# A minibinder against the THUMP domain of RNA methyltransferase K/L

The target was the THUMP domain of ribosomal RNA large subunit methyltransferase K/L from *Legionella pneumophila*.

Target sequence: VIYNLCLWSRLANRIQLILFSGHAAKEQAVHQLCTDFHWQTVFTHDKTIAIEFHGASEQIRNTMFGAQIVKDGIVDHFRRLNGSRPSVDKEKPQILIHAHLKNDILTVSFDL

Starting 74-residue binder: MLDIEMRARARKGSKKIRLLVKLFEEDGYYNFILYRIIKGKLREILRERYKASGDYTDVFQVMIEDIKEYVNNQ

Co-folded model of the target and the binder:
Amino acid sequence: VIYNLCLWSRLANRIQLILFSGHAAKEQAVHQLCTDFHWQTVFTHDKTIAIEFHGASEQIRNTMFGAQIVKDGIVDHFRRLNGSRPSVDKEKPQILIHAHLKNDILTVSFDL
Amino acid sequence: MLDIEMRARARKGSKKIRLLVKLFEEDGYYNFILYRIIKGKLREILRERYKASGDYTDVFQVMIEDIKEYVNNQ
Repeated sequence: VIYNLCLWSRLANRIQLILFSGHAAKEQAVHQLCTDFHWQTVFTHDKTIAIEFHGASEQIRNTMFGAQIVKDGIVDHFRRLNGSRPSVDKEKPQILIHAHLKNDILTVSFDL
Repeated sequence: MLDIEMRARARKGSKKIRLLVKLFEEDGYYNFILYRIIKGKLREILRERYKASGDYTDVFQVMIEDIKEYVNNQ
């Protein structure tokens, strides 16, 4: 079952594209899933990003910490791919990534 | 070789819309198929194909625009 992070649904039209999900009980697993996803199929590294993280696990109790893990995975992916990285813009990102962690399942979505 | 299947979830007002997207390469074209999921069953909404250029981001952008257009017209 894929959880939908529709906390933003008070705005009129909201569309979330689910990119991947997987088992991630610990910080290292969250990072691995995020570094393994082929982000370059979704956006180019010249785009700005922001991460919203919801939920928790035993090891990841702080949503800011969770968001940092996801961001680090994305950055590490691009660095390995071509030595680049996207920049972070928390106020007006071009790419908004939602991550939801519940029952040790991480679901990562792109907000359209 | 491009072969992606993604779920999308959309909200228009109080209406929830569940979608499945297939994006794959065949015969020198990128192919895009959009399905709506209703009670676990797929209903094909549209399919389009685009010359494969080696750069997936353009096809992804067209896919995004088609999804938005469909949802907005619901």

The target's site comprised a strand edge (Arg14 to Leu19, preceded by Asn13), a helix and adjoining loops (Phe37 to Thr44), and a hydrophobic patch at Phe110 and Leu112. The binder paired its first strand with that edge and laid its helix alongside.

All structures and binding outcomes here were computed, with no affinity measurements behind them. Each variant was made from, and compared with, the working design, the best found up to that point.

## 1. Arg7→Ala + Arg11→Trp

Binder Arg7 and Arg11 made backbone hydrogen bonds to target Ile18 and Arg14, respectively, and Arg11 also touched target Ser9. The swaps were predicted to be neutral and were dropped. Both bonds survived, as main-chain pairing often does. Ala7 met target Ile18, while Trp11 traded target Ser9 for Arg14 and Gln16.

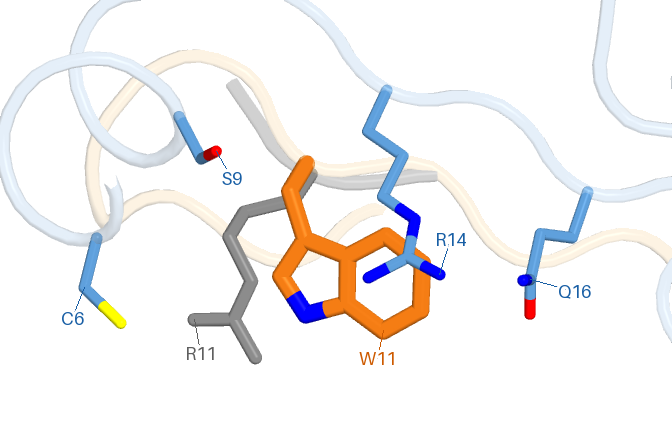
Arg11→Trp, with the old side chain gray, the new one orange, and target Ser9, Arg14 and Gln16 blue. Dashes in these pictures mark polar contacts in a single prediction; some don't hold up in repeat predictions, and the text doesn't count them.

## 2. Lys12→Trp + Lys68→Met

Binder Lys12 touched target Asn13, and Lys68 lay against target Ile15 and Leu112. Predicted binding hardly changed, and neither swap was kept. Met68 preserved the lysine's contacts and Trp12 added target Ile15. Binder Gly13 replaced Asn72 in bonding to target Asn13, but binder Ile67 left target Ile15, so gains and losses may have cancelled.

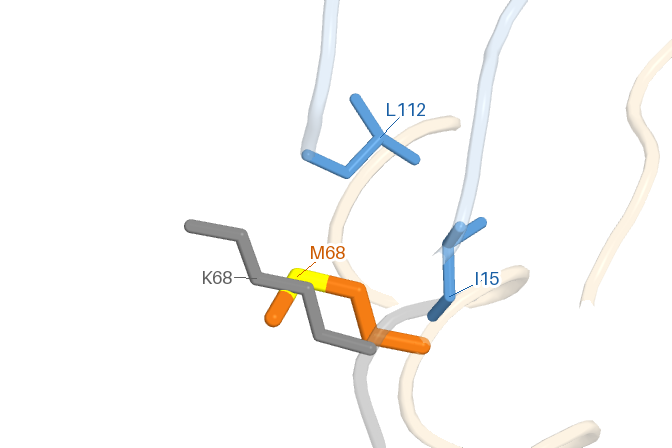
Lys68→Met beside target Ile15 and Leu112.

## 3. Ala8→Phe + Phe60→Tyr

Both binder residues touched target Leu17, with Phe60 also reaching target Val42 and Phe110 from the helix. The variant was predicted to bind worse and was discarded. It could not be placed reliably; either larger side chain might have crowded the interface.

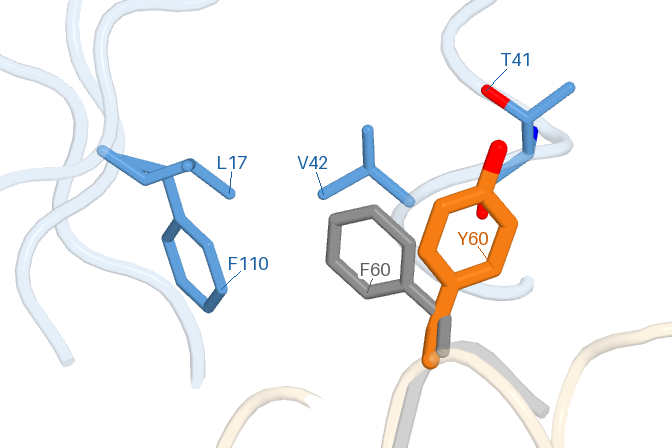
Phe60→Tyr overlaid on the earlier pose, with target Leu17, Val42 and Phe110.

## 4. Ile4→Met + Phe60→His

Binder Ile4, in the first strand, had no steady partner, whereas Phe60 contacted target Leu17, Val42 and Phe110. The pair was expected to help and entered the working design. Met4 reached target Phe37 and Thr41. His60 hydrogen-bonded to the backbone of target Thr41 and Val42 and touched Phe43. Either swap could explain the gain.

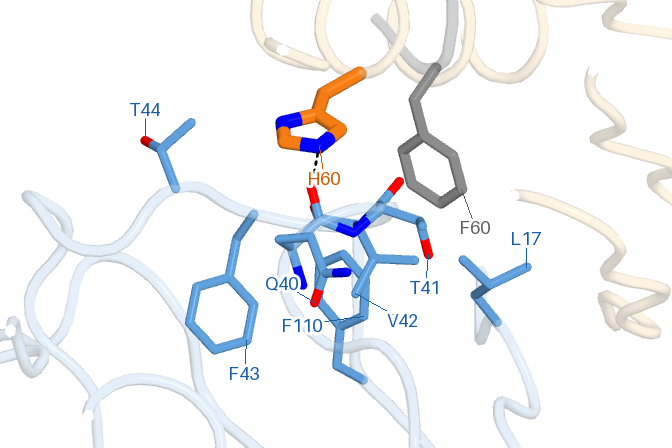
Phe60→His among target Leu17, Thr41, Val42, Phe43 and Phe110.

## 5. Met4→Glu

Binder Met4 rested against target Phe37 and Thr41. Glutamate was predicted to be strongly deleterious, so methionine stayed. No dependable binding arrangement emerged, plausibly because a carboxylate is costly to dehydrate beside an aromatic ring.

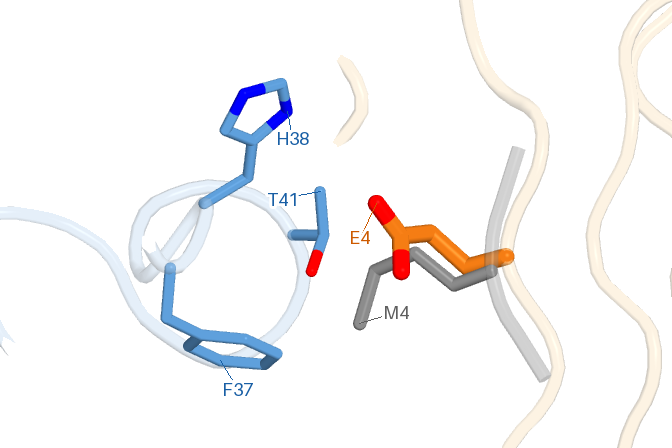
Met4→Glu near target Phe37, His38 and Thr41.

## 6. His60→Lys

Binder His60 bonded to target Thr41 and Val42 and touched Phe43. Lysine was expected to hurt greatly and was rejected. It kept only the bond to target Thr41, and binder Met4, Met6 and Tyr56 lost contacts. A flexible, charged chain probably could not replace the ring's packing.

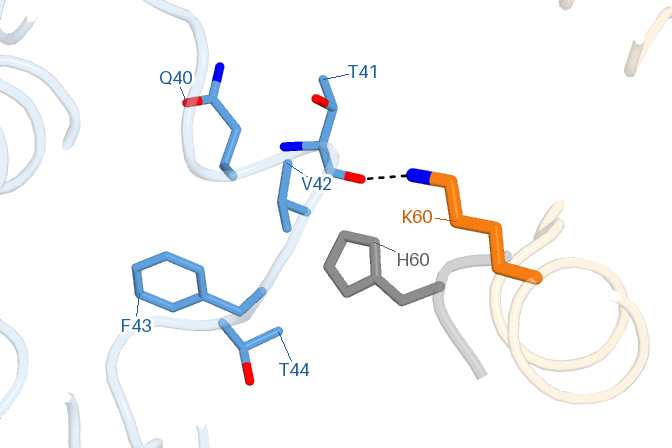
His60→Lys beside target Thr41, Val42 and Phe43.

## 7. Arg11→Ser

Binder Arg11 paired with target Arg14 through the backbone. The swap was predicted to be neutral and was not adopted. Serine made the same bond, suggesting that the long side chain contributed little.

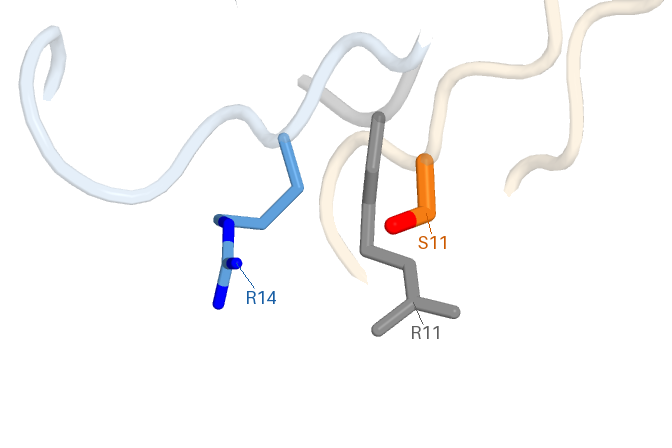
Arg11→Ser opposite target Arg14.

## 8. Ile64→Glu

Ile64, in the binder's helix, covered target Phe110 and Leu112. The variant was predicted to bind worse, and isoleucine remained. Glu64 touched only target Leu112, its charge probably ill suited to this nonpolar patch.

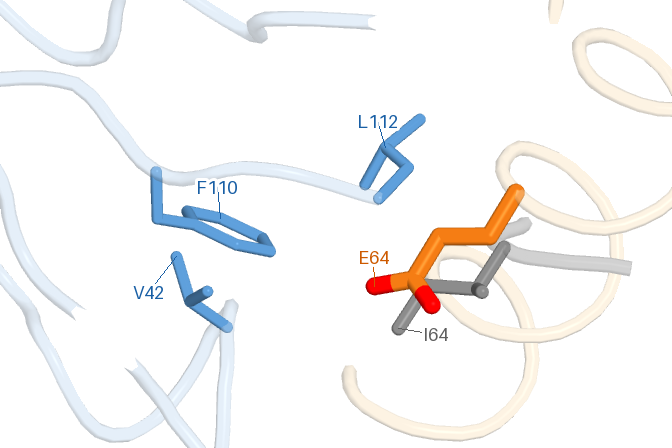
Ile64→Glu with target Val42, Phe110 and Leu112.

## 9. Ala8→Gln + His60→Met

Binder Ala8 touched target Leu17, while His60 engaged target Thr41 through Phe43. Together the swaps were predicted to be severely deleterious and were abandoned. With the binder's placement uncertain, crowding at position 8 and loss of the ring at 60 were both possible causes.

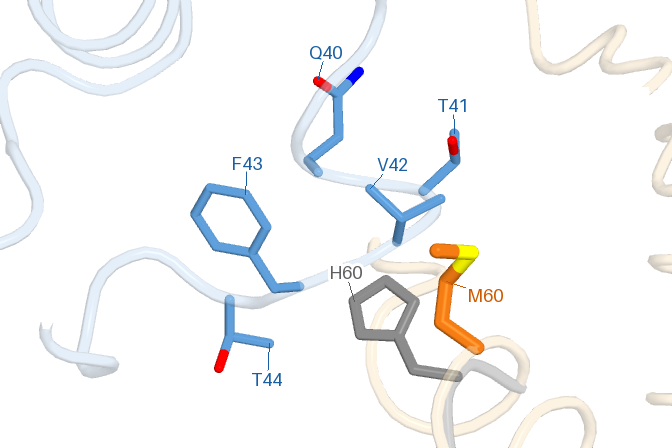
His60→Met overlaid on the earlier pose, near target Thr41, Val42 and Phe43.

## 10. Arg9→Leu + Arg11→Gln

These binder arginines paired with the backbone of target Gln16 and Arg14, respectively, and Arg9 also touched target Ile18. Predicted to bind better, the variant became the working design. Its contacts were unchanged and did not explain the gain, although leucine may have suited the nonpolar target Ile18.

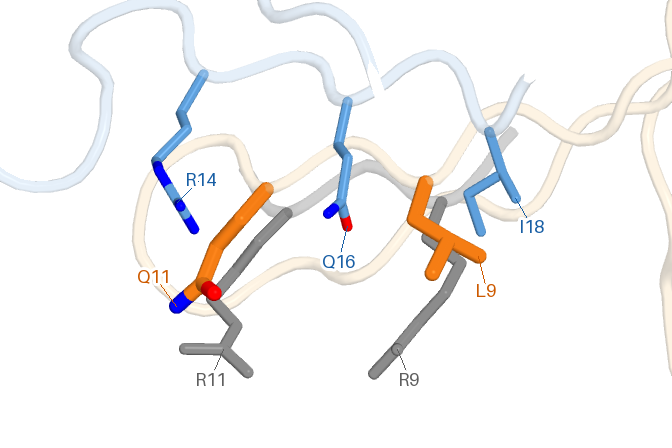
Arg9→Leu + Arg11→Gln opposite target Arg14, Gln16 and Ile18.

## 11. Arg7→Lys + Lys68→Gly

Binder Arg7 paired with target Ile18, and Lys68 lay across target Ile15 and Leu112. The combination was expected to hurt badly and was dropped. Lys7 retained the backbone bond, but Gly68 only grazed target Ile15. Glycine probably removed packing and loosened the helix, though neither swap was tested alone.

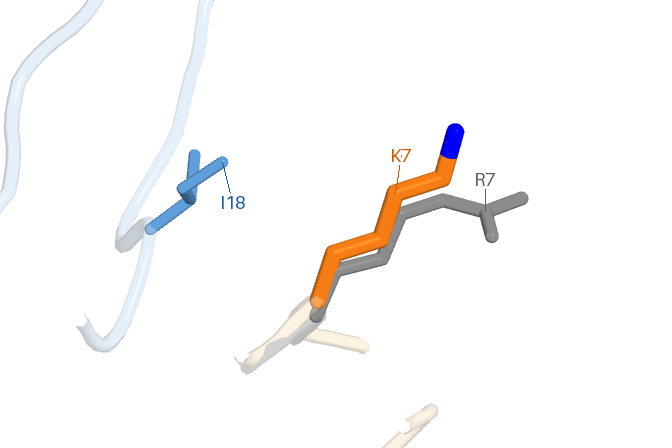
Arg7→Lys opposite target Ile18.

## 12. Leu9→Arg + His60→Phe

Binder Leu9 paired with target Gln16 and touched Ile18; His60 contacted target Thr41 through Phe43, bonding to Val42. The predicted effect was neutral, leaving the working design unchanged. Arg9 kept leucine's contacts, Phe60 met target Leu17, Thr41 and Val42 without the bond, and binder Thr57 reached target Phe43. The swaps may have offset each other.

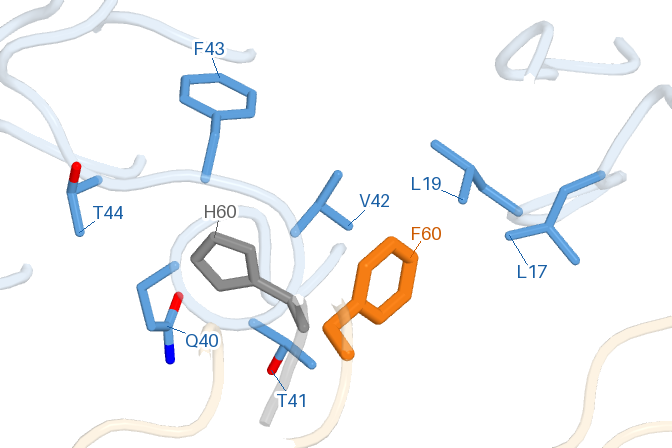
His60→Phe among target Leu17, Thr41, Val42 and Phe43.

## 13. Lys12→Tyr + Ile67→Val

Binder Lys12 brushed target Arg10 and Leu11, while Ile67 sat against target Ile15 and Leu112. The variant was predicted to bind far worse and was discarded. Tyr12 made only glancing contacts and Val67 kept both partners. Binder Leu9 lost target Ile18, yet binder His60 gained hydrogen bonds, so the contacts left this large drop unexplained.

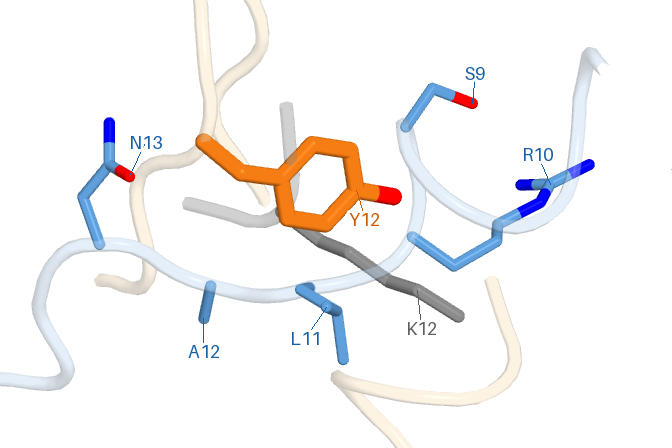
Lys12→Tyr beside target Ser9 through Asn13.

## 14. Arg7→Thr + His60→Phe

Binder Arg7 bonded to the backbone of target Ile18, and His60 engaged target Thr41 through Phe43. These swaps were predicted to be beneficial and were carried forward. Thr7 added packing against target Ile18, Phe60 spanned target Leu17, Thr41, Val42 and Phe110, and binder Thr57 met target Phe43. Threonine's preference for strands and the ring's wider nonpolar contact could both have contributed.

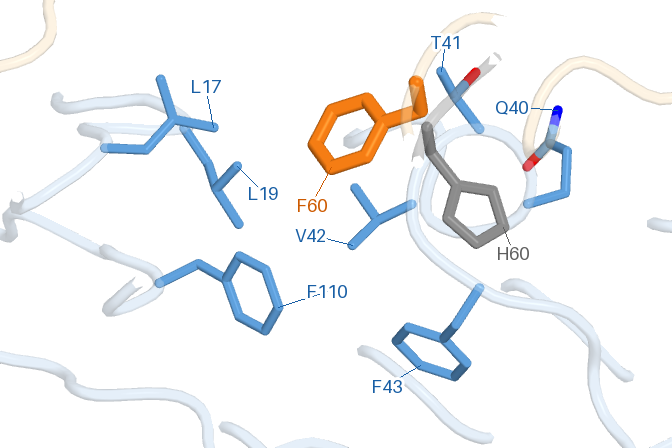
His60→Phe with target Leu17, Thr41, Val42 and Phe110.

## 15. Asp55→Arg

Asp55, in a binder loop, had no lasting target contact. Arginine was expected to help and joined the working design. It merely skimmed target Thr44, too little to explain the gain; the reversed charge may have mattered.

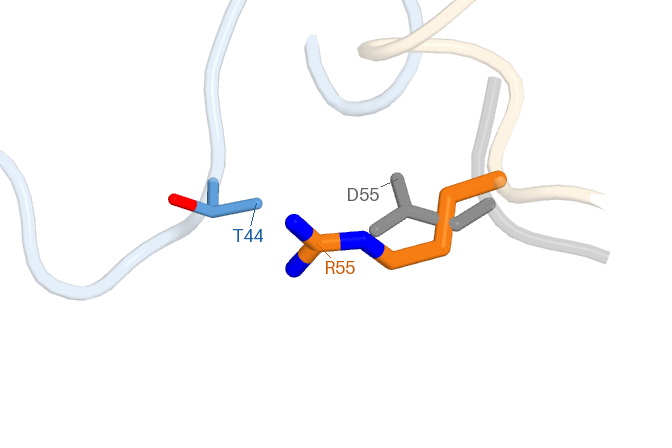
Asp55→Arg near target Thr44.

## 16. Ala8→Glu

Binder Ala8 lightly touched target Ile15, Gln16 and Leu17. Much worse binding was predicted, and alanine stayed. No reliable complex formed in the model, as with the other variants that enlarged position 8, suggesting little room there.

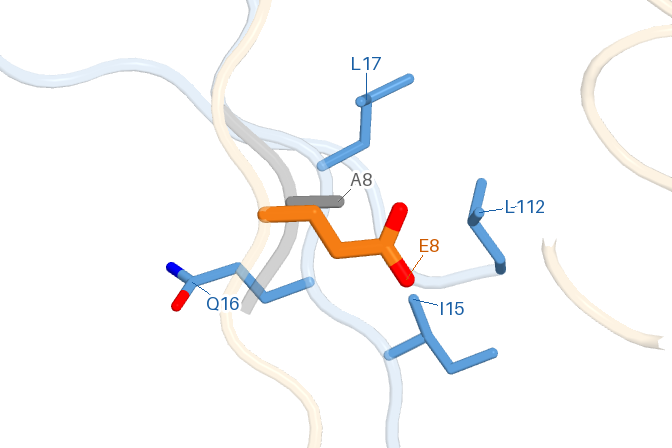
Ala8→Glu overlaid on the earlier pose, with target Ile15, Gln16, Leu17 and Leu112.

## 17. Arg36→Glu + Thr57→Val

Arg36, in the binder's third strand, had no steady target partner; Thr57, in its helix, touched target Phe43. The pair was predicted to be beneficial and was kept. Val57 contacted target Thr41, Phe43 and Thr44, with some packing gained and lost nearby, while Glu36 remained unengaged. Valine's nonpolar surface seemed the likelier cause, but was not tested separately.

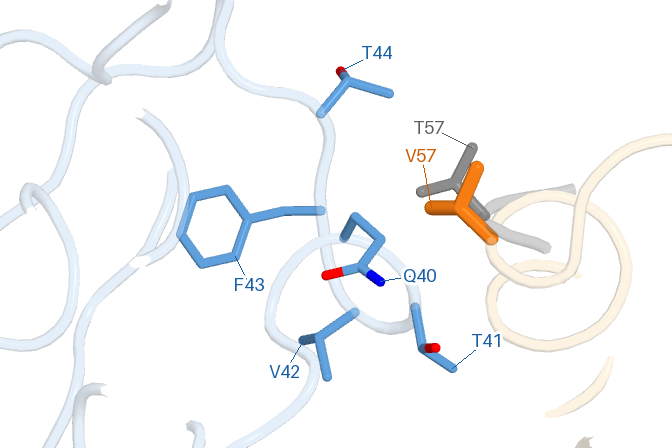
Thr57→Val against target Thr41, Phe43 and Thr44.

## 18. Phe60→Val + Val71→Phe

Binder Phe60 bridged target Leu17, Thr41, Val42 and Phe110, and binder Val71 touched target Asn13 and Ile15. The swaps were expected to hurt severely and were rejected. Val60 only brushed target Thr41 and Val42, while Phe71 kept target Ile15 and made a backbone hydrogen bond to Asn13. Contacts along the binder's first strand also shifted. Losing the central ring probably left a gap, although Phe71 may have contributed.

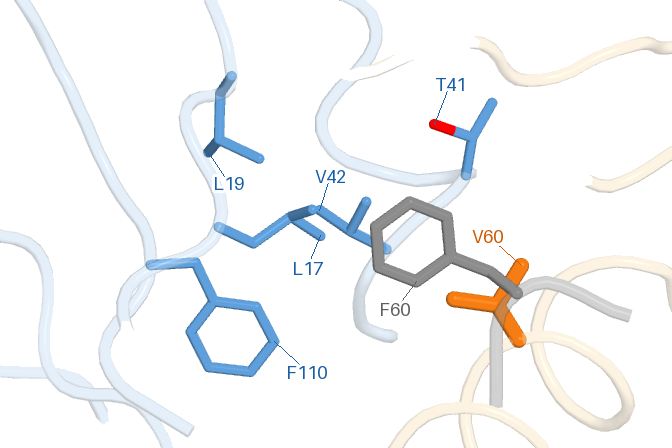
Phe60→Val among target Leu17, Thr41, Val42 and Phe110.

## The resulting design

Variant 17 was the best overall, predicted to bind far better than the start through a confidently modelled interface. It carried Ile4→Met + Arg7→Thr + Arg9→Leu + Arg11→Gln + Arg36→Glu + Asp55→Arg + Thr57→Val.

Final sequence: MLDMEMTALAQKGSKKIRLLVKLFEEDGYYNFILYEIIKGKLREILRERYKASGRYVDVFQVMIEDIKEYVNNQ

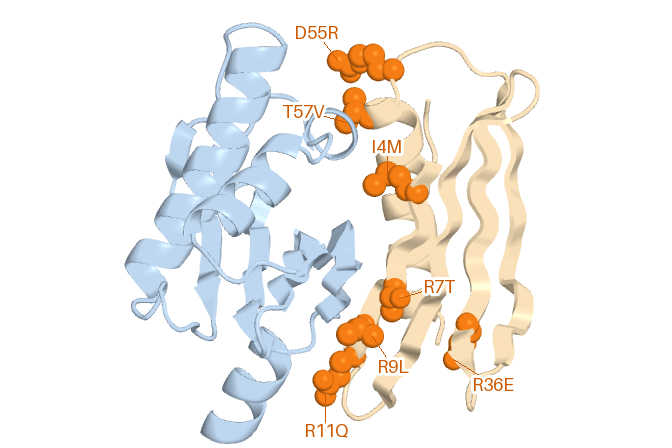
The final complex, with the target pale blue, the binder pale orange, and side chains changed from the start as orange spheres.

## What the target wanted

The predictions favored a strand paired with target Ile18, Gln16 and Arg14 through the backbone of binder positions 7, 9 and 11. The preferred strand placed Met4 against target Phe37, Met6 and a small Ala8 against target Leu17, and Thr7 and Leu9 against target Ile18. Position 11 tolerated varied side chains.

On the binder's helix, they favored a ring at 60, phenylalanine or histidine, and nonpolar Ile64 over target Phe110 and Leu112. Arginine was preferred to aspartate at loop position 55. Paired swaps supported, less directly, valine at 57 and a long side chain at 68.

They argued against glutamate at binder positions 4, 8 or 64, and lysine at 60. Other large residues at 8, tyrosine, methionine or valine at 60, glycine at 68, and Tyr12 with Val67 also warranted caution, though each appeared only in a double swap.